A phenylalanine on a loop sat in the middle of our site, on a probable inosine/xanthosine triphosphatase from Thermoprotei. The starting minibinder, 82 residues long, laid its second helix across that ring and reached toward a separate pocket with its tail. None of these binders was ever made or assayed, so every structure and binding effect is a prediction.

The target sequence: MFVAIGSTNKAKVEAVKEALKIIGLNADVISVNVESGVSSQPFCHETFVGAKNRAYNALNATNADIGIGIEGGICYYENKYLAFAVVYAANKEGLENFSFSMAFSLPYSMVKHILEGRELGEATDLIFSTKDSKQHEGAIGYLTKVITRKELYIQPVIAALYPFYNKIE

The starting binder: EKVKLTDEEARARRDRVHRLAANRYAVAIGEAELEKVSPLDPVEQRLVDSFLRGELAINGVMTLEEANAALGKASSSDDDSV

The predicted pose of the binder on its target:
């Protein structure tokens, strides 16, 4: 069995591998760079659409049995900006599902940078005096100091995949 | 297309962005009249468009493709910072 992820980001690829190991699904992971079809800083529903597009683009660009997309984004909820990711999974037989990561609030100092026109990665870099946070631990890692970016994705990947290995209807 | 804001200006922008996105959505579904506002700067316009694009798509008023065409072009990235 082949599972394609529509990303070359190491945390996302490793989270898919770990999720498959936890599930007990014997699969080889294919990493492919695909387009999301949405903004590079998705807001709200754009995040879902980006994840869906990545899943199908990965499925269609490979001979994989399952395509997976993971997209990070921001939405406004209860007067807070929340960061989160969407995971989408699809096969060629028309089975599809999605899930959400935990959503976590951004501190005002990051929100101010976003309101000034920066993306979340740039806001994180500025606040924590670092470079390429989106290649490392991301906002979740720098904010919590204990939750890795890989860990952020594992549970939602499992949750998106359950219909493919545990058929209820 | 970045700006520098005081804390007061950032809060005012946040409130204005969400008010305008809500108004424009309500106009799109025939439930309100368009608010007359001062011209938005490019950052404000991009934020309003981003929220409105999400609302139009999730509520079935427009496809994301249609909203992107009407409000500006989307781009892609292989990475995010979540």
């Amino acid at each position: 069995m082949f599972v394609a992820i529509g990303s070359t980001n190491k945390a996302k690829v490793e989270a898919v591998k770990e999720a498959l190991k936890i599930i007990g699904l014997n699969a080889d992971v294919i990493s492919v760079n695909v387009e999301s079809g949405v903004s590079s800083q998705p807001f709200c529903h754009e995040t879902f659409v980006g994840a869906k597009n990545r899943a199908y683009n990965a499925l269609n660009a490979t001979n994989a049995d399952i395509g997976i997309g993971i997209e990070g984004g921001i939405c406004y909820y209860e007067n807070k900006y929340l960061a989160f990711a969407v995971v989408y999974a699809a096969n060629k037989e028309g089975l599809e599902n999605f899930s959400f990561s935990m959503a976590f609030s951004l501190p005002y100092s990051m929100v101010k940078h976003i309101l000034e026109g920066r993306e979340l990665g740039e806001a994180t870099d500025l606040i924590f005096s670092t470079k390429d946070s989106k290649q490392h631990e991301g906002a979740i890692g720098y904010l919590t100091k204990v939750i890795t970016r890989k860990e952020l994705y594992i549970q939602p990947v499992i949750a998106a995949l359950y219909p493919f290995y545990n058929k209820i209807e | 297309e970045k700006v520098k804001l005081t804390d007061e200006e950032a809060r005012a922008r946040r409130d204005r962005v969400h008010r305008l996105a809500a108004n424009r959505y309500a106009v799109a579904i025939g439930e309100a009249e368009l608010e007359k506002v001062s011209p938005l700067d490019p950052v404000e316009q991009r934020l309003v468009d981003s929220f409105l694009r999400g609302e139009l798509a999730i509520n079935g008023v427009m496809t994301l493709e249609e909203a992107n065409a009407a409000l500006g072009k989307a781009s892609s990235s292989d990475d995010d910072s979540v």

A script chose the replacements, and each variant was ranked against the parent sequence, meaning the best design up to that point.

The series began with R14A/L64K. In the binder's first helix, Arg14 had rested on target Tyr76 and Leu115, and in its third, Leu64 had met target Glu46 and Val49. The predicted verdict was detrimental, and the parent stayed. The variant could not be placed reliably on the target, so no contacts explained the loss.

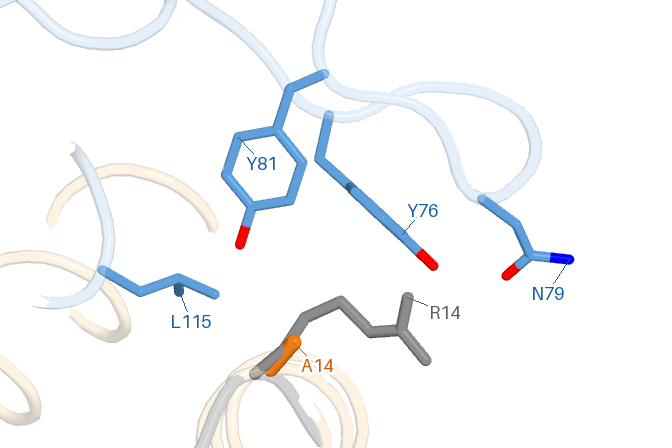
R14A near target Tyr76, Tyr81 and Leu115, with the old side chain gray, the new one orange and target residues blue. In every panel, a dashed line is a polar contact in that particular model; the text counts only contacts that most of the models share.

Next came K2V/L47H/S75D. Binder Lys2 had paired with target Glu122 but lay against the like-charged Arg118. Leu47, in the second helix, had touched target Leu115, while Ser75 in the tail skimmed the target loop at Ser40. These replacements were expected to raise affinity greatly, and all were carried forward. Val2 lay on target Glu116 and Arg118, His47 spanned target Phe43, Ile114 and Leu115, and Asp75 made a backbone hydrogen bond to target Ser40. Less repulsion and broader packing may both have helped.

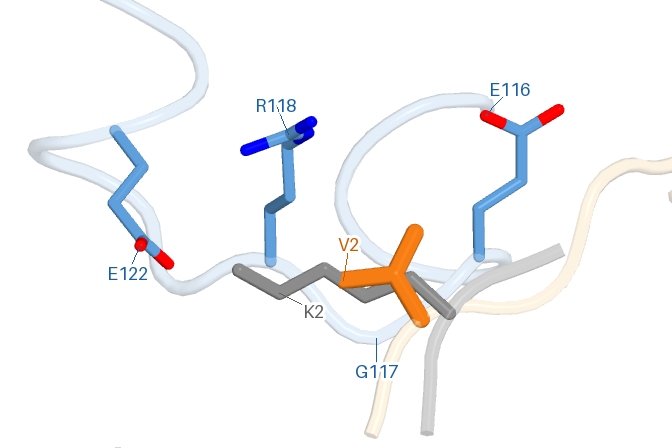
K2V beside target Glu116, Arg118 and Glu122.

D7A/H47N changed that histidine and first-helix Asp7, which had a hydrogen bond to target Tyr108 and a salt bridge to Lys112. The pair was expected to weaken binding sharply and was dropped. Ala7 offered target Tyr108 only a backbone bond, and Asn47 reached only target Phe43, so the shorter side chains probably gave up both charge pairing and packing.

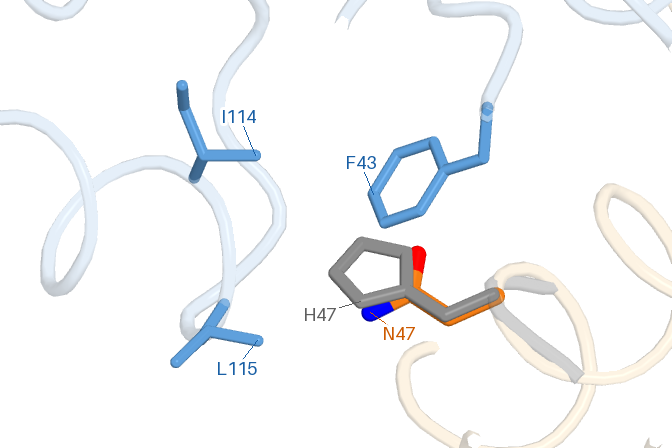
H47N with target Phe43, Ile114 and Leu115.

In A57I/A74P, the binder's second-helix Ala57 had grazed target Val49, and its tail Ala74 had lain on target Val38 and Ser39. Modelled association was favored over the parent sequence, and both replacements were kept. Ile57 now rested against Val49, while Pro74 held the alanine's contacts. Added hydrophobic contact, a stiffer loop, or both could have been responsible.

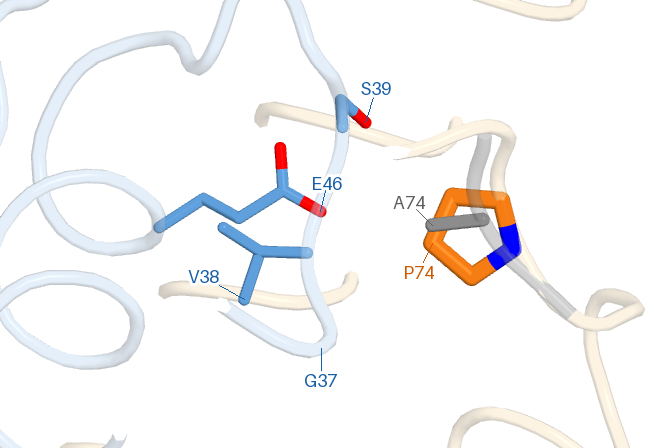
A74P beside target Val38 and Ser39.

T6Y/S50N altered binder Thr6, at the fringe of target Lys112, and second-helix Ser50, which had hydrogen-bonded to target Glu46 and the Phe43 backbone. This variant was predicted to bind far worse and was discarded. No dependable structure emerged, though asparagine may have been too large for the serine's niche.

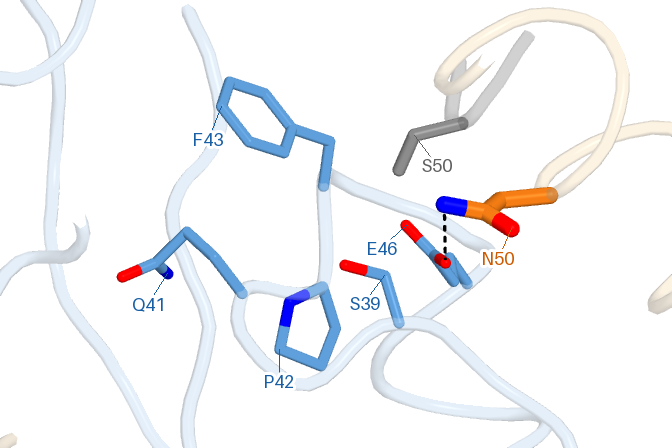
S50N near target Pro42, Phe43 and Glu46.

H47Y/V82W changed the histidine over target Phe43 and Leu115, along with the binder's terminal Val82. That valine had nestled among target Phe84, Phe104 and Leu152, its backbone bonded to target Ala139 and Ile140. In computed binding the variant was inferior, and the parent stood. Tyr47 bonded to the target Ile114 backbone but left Leu115, while Trp82 shifted toward target Leu120 and Arg149 and lost both original backbone bonds. Either ring may have been too bulky.

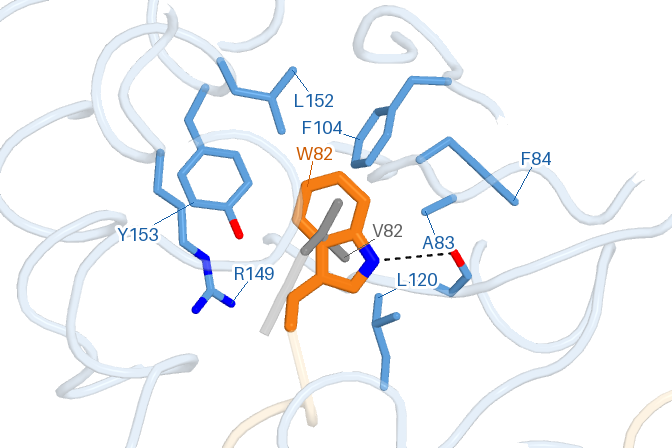
V82W among target Phe84, Phe104, Leu120 and Arg149.

R14N came alone, replacing the binder arginine that lay across target Tyr76, Tyr81 and Leu115. The prediction was beneficial, and this became the parent sequence. Asn14 kept all three neighbors and added a hydrogen bond to Tyr81. Its short amide apparently suited a tyrosine patch, which offers hydroxyl groups as well as rings.

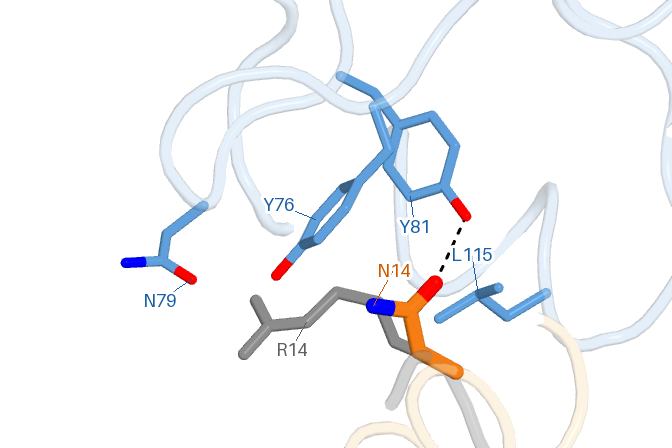
R14N with target Tyr76, Tyr81 and Leu115.

K4N/L64T involved two binder residues with only glancing contacts, Lys4 at target Glu116 and Leu64, by now, at target Gly37 and Asn53. Affinity was expected to remain about the same, and the parent was retained. Asn4 stayed peripheral, while Thr64 touched Gly37 and hydrogen-bonded to Asn53. That bond perhaps did little more than replace one to water.

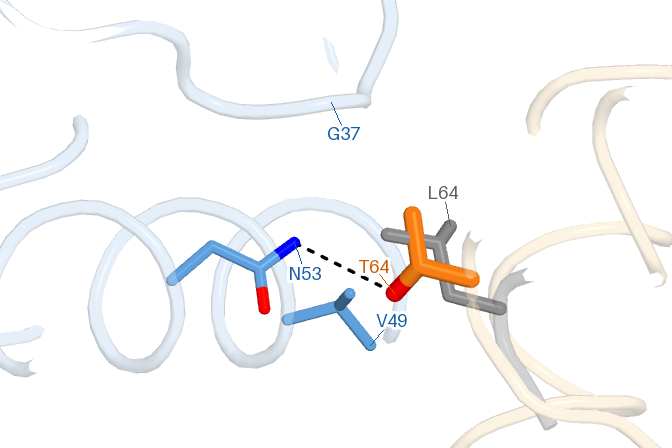
L64T near target Gly37, Val49 and Asn53.

V3Y/H47Y/V82W combined the earlier aromatic pair with a replacement of binder Val3, which had held target Glu116 backbone to backbone. It was expected to weaken binding and was not kept. Tyr3 found target Ser109, Lys112 and His113 but lost that backbone pairing. Once more Tyr47 left target Leu115 and Trp82 let go of target Ala139 and Ile140, losses that the new contacts seemingly could not repay.

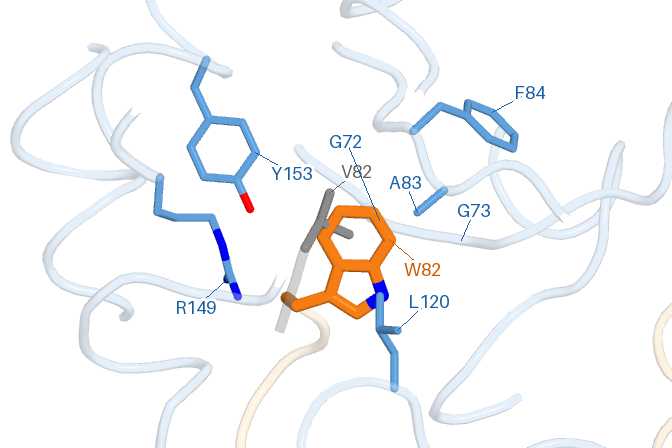
V82W near target Phe84, Leu120 and Tyr153, with the old binder laid onto the new pose.

In A10L/D75L, first-helix Ala10 had hovered near target Tyr108, Lys112 and Leu115, and tail Asp75 had lightly brushed the target's Ser40 loop. Predicted association was disfavored, leaving the parent in place. Leu10 engaged all three neighbors, and Leu75 remained marginal. However, binder Leu5 lost target Leu115 and binder Asp7 lost its salt bridge, so filling one gap may have disturbed the contacts around it.

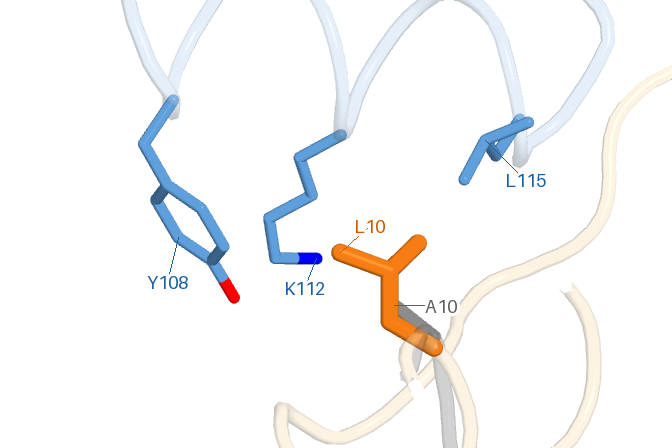
A10L beside target Tyr108, Lys112 and Leu115.

D7V/N14I exchanged two polar binder residues, Asp7 at target Tyr108 and Lys112, and Asn14 at target Tyr81. The variant was modelled to bind worse and was set aside. Val7 made only a backbone bond to Tyr108, and Ile14 preserved the packing without the hydrogen bond. The missing polar interactions were the likely cost.

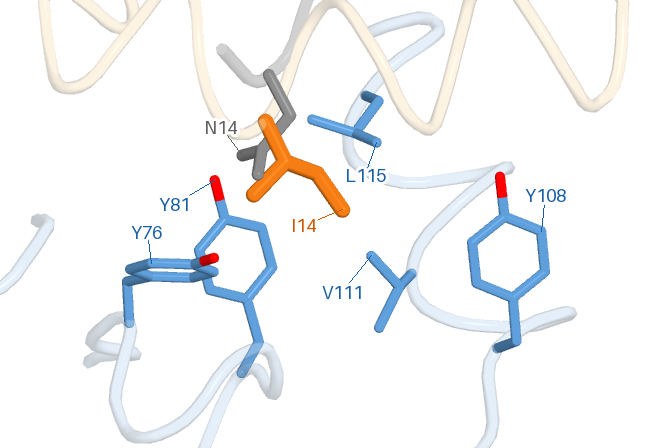
N14I among target Tyr76, Tyr81 and Leu115.

Then came V3Q/G54Q/N68Q. Binder Val3 had lain on target Glu116, second-helix Gly54 had scarcely met target His45 and Glu46, and third-helix Asn68 had just reached target Gly37. In predicted binding the variant was far inferior, and it was dropped. Gln3 kept its backbone bond but lost its packing, Gln68 had no stable partner, and Gln54 pressed against target Phe43 and Cys44 while bonding to the His45 backbone. A side chain where glycine had none may have nudged the binder out of position.

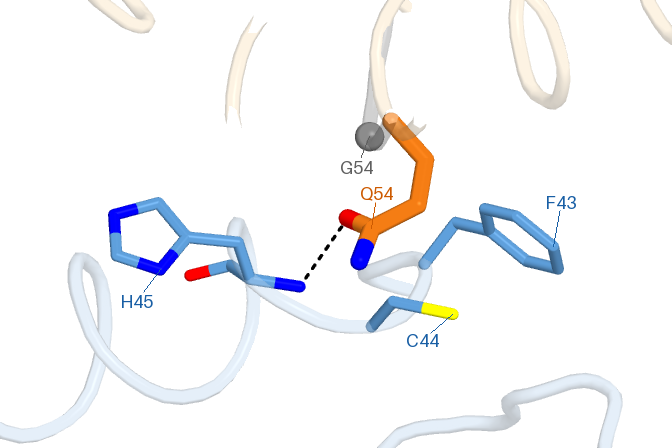
G54Q by target Phe43, Cys44 and His45, with the old binder laid onto the new pose.

R13W/R53N/S81Q spanned the binder. Its Arg13 had grazed target Leu115, its Arg53 had bonded to target Ser39 and paired with Glu46, and its Ser81 had bonded to the backbones of target Gly121 and Ala139. The computed verdict was strongly detrimental, so nothing was carried forward. Without a trustworthy model of the complex, the loss of those polar links remained only a possible cause.

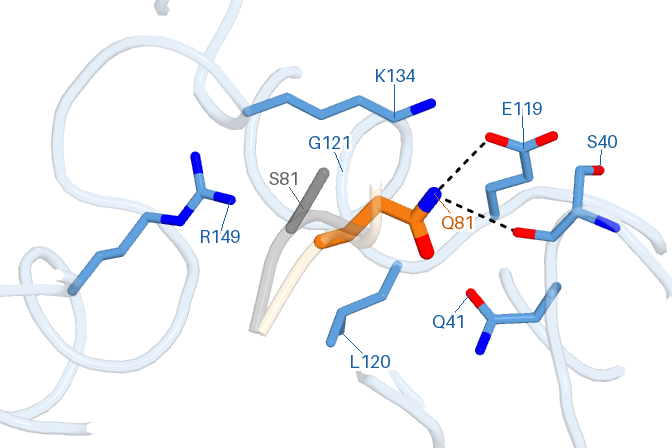
S81Q near target Leu120, Gly121 and Lys134.

H47L/L64D/D75S restored two starting residues and put an acid in the third helix. Binder His47 had covered target Phe43 and Leu115, whereas Leu64 and Asp75 had only fringe contacts, near target Asn53 and Ser40 respectively. Affinity was expected to fall steeply, and the parent stayed. Yet Leu47 kept both partners, Ser75 gained backbone bonds to target Ser39 and Ser40, and Asp64 skimmed target His45 and Val49. These contacts did not readily explain so large a drop.

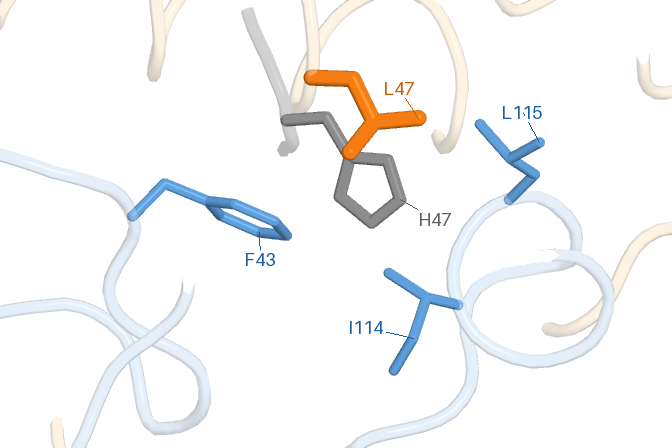
H47L with target Phe43, Ile114 and Leu115.

A10M/F51W enlarged binder Ala10, still just short of target Tyr108, Lys112 and Leu115, and second-helix Phe51, which had leaned on target Phe43 and Cys44. The pair was expected to weaken binding and was passed over. Met10 reached its three neighbors, and Trp51 extended to target Cys75 and Tyr76. Contact increased, so the cause was unclear, though crowding was possible.

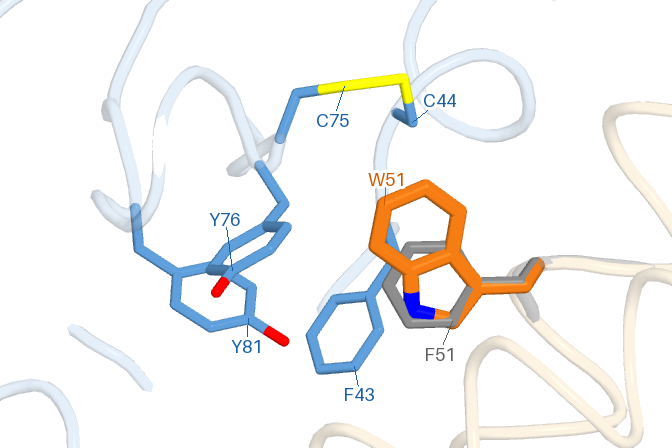
F51W among target Phe43, Cys44, Cys75 and Tyr76.

N14L changed only the binder asparagine that touched target Tyr76 and Leu115 and bonded to Tyr81. Computed association was disfavored relative to the parent sequence, and Asn14 stayed. Leu14 still met both tyrosines but lost the hydrogen bond and the Leu115 contact. Because the two side chains are similar in size, this pointed to the amide as the useful feature.

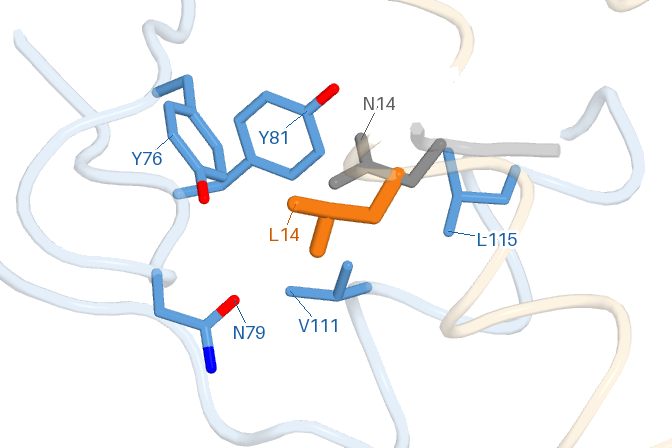
N14L beside target Tyr76, Tyr81 and Leu115.

R13K/S50T/D80G altered the binder's peripheral Arg13, its Ser50 against target Phe43 and Glu46, and its tail Asp80. That aspartate had formed salt bridges with target Lys12 and Arg149 and hydrogen bonds with target Gly72 and Tyr153. The variant was predicted to bind much worse and was rejected. Its placement was uncertain, but glycine could not have supplied the charge, and threonine's extra methyl may have crowded the serine's niche.

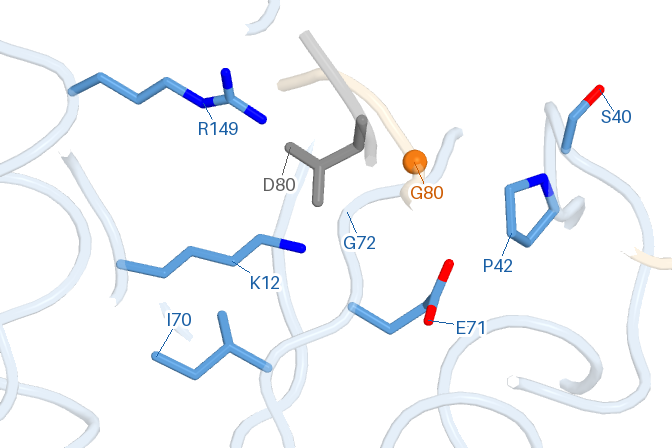
D80G near target Lys12, Gly72 and Arg149.

K4T/S77D changed two loop residues of the binder, Lys4 at the edge of target Glu116 and Ser77 at the edge of target Ser40 and Arg54. Predicted binding was on par with the parent sequence, which was retained. Both new residues stayed just as loosely engaged, probably too loosely for their chemistry to matter.

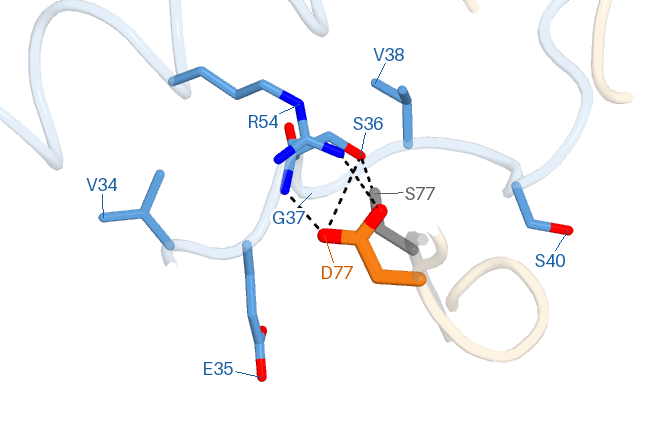
S77D near target Ser40 and Arg54.

The best design overall was therefore K2V/R14N/L47H/A57I/A74P/S75D. It was predicted to bind far better than the start, and its interface was modelled with confidence.

Its sequence: EVVKLTDEEARARNDRVHRLAANRYAVAIGEAELEKVSPLDPVEQRHVDSFLRGELIINGVMTLEEANAALGKPDSSDDDSV

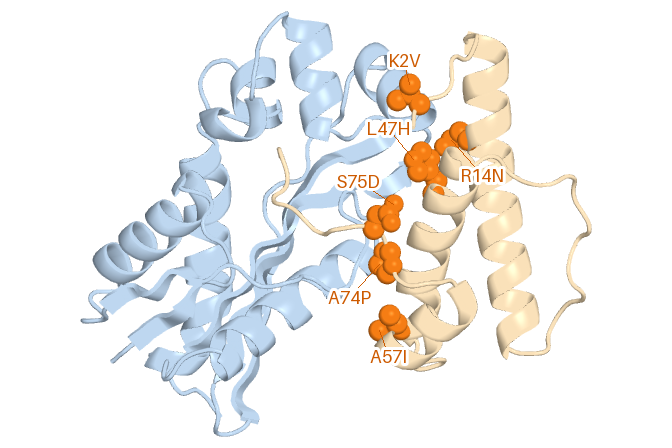
The whole final complex, with the target pale blue, the binder pale orange and side chains that differ from the start as orange spheres.

So what did this target want from a binder? At the center, the predictions favored a helix fitted closely to target Phe43, with histidine at binder position 47 also reaching target Leu115, a small hydrogen-bonding serine at 50 and phenylalanine at 51. Alongside, Arg53 paired with target Glu46 and Ile57 covered target Val49. On the first helix they favored short polar groups, Asp7 for target Tyr108 and Lys112, and Asn14 for target Tyr81. Near the binder's beginning, the favored designs had an uncharged Val2 beside target Arg118. Their tails ran through Pro74 and Asp75, placed Asp80 between target Lys12 and Arg149, and ended in a compact Val82 against target Phe84 and Phe104.

Only position 14 was varied alone, so the other preferences were inferred from grouped replacements and modelled contacts. With that caution, the predictions argued against hydrophobic residues at binder positions 7 and 14, extra bulk at 10, 47, 50, 51, 54 and 82, a charge at 64, and removal of the salt bridges at 7, 53 and 80.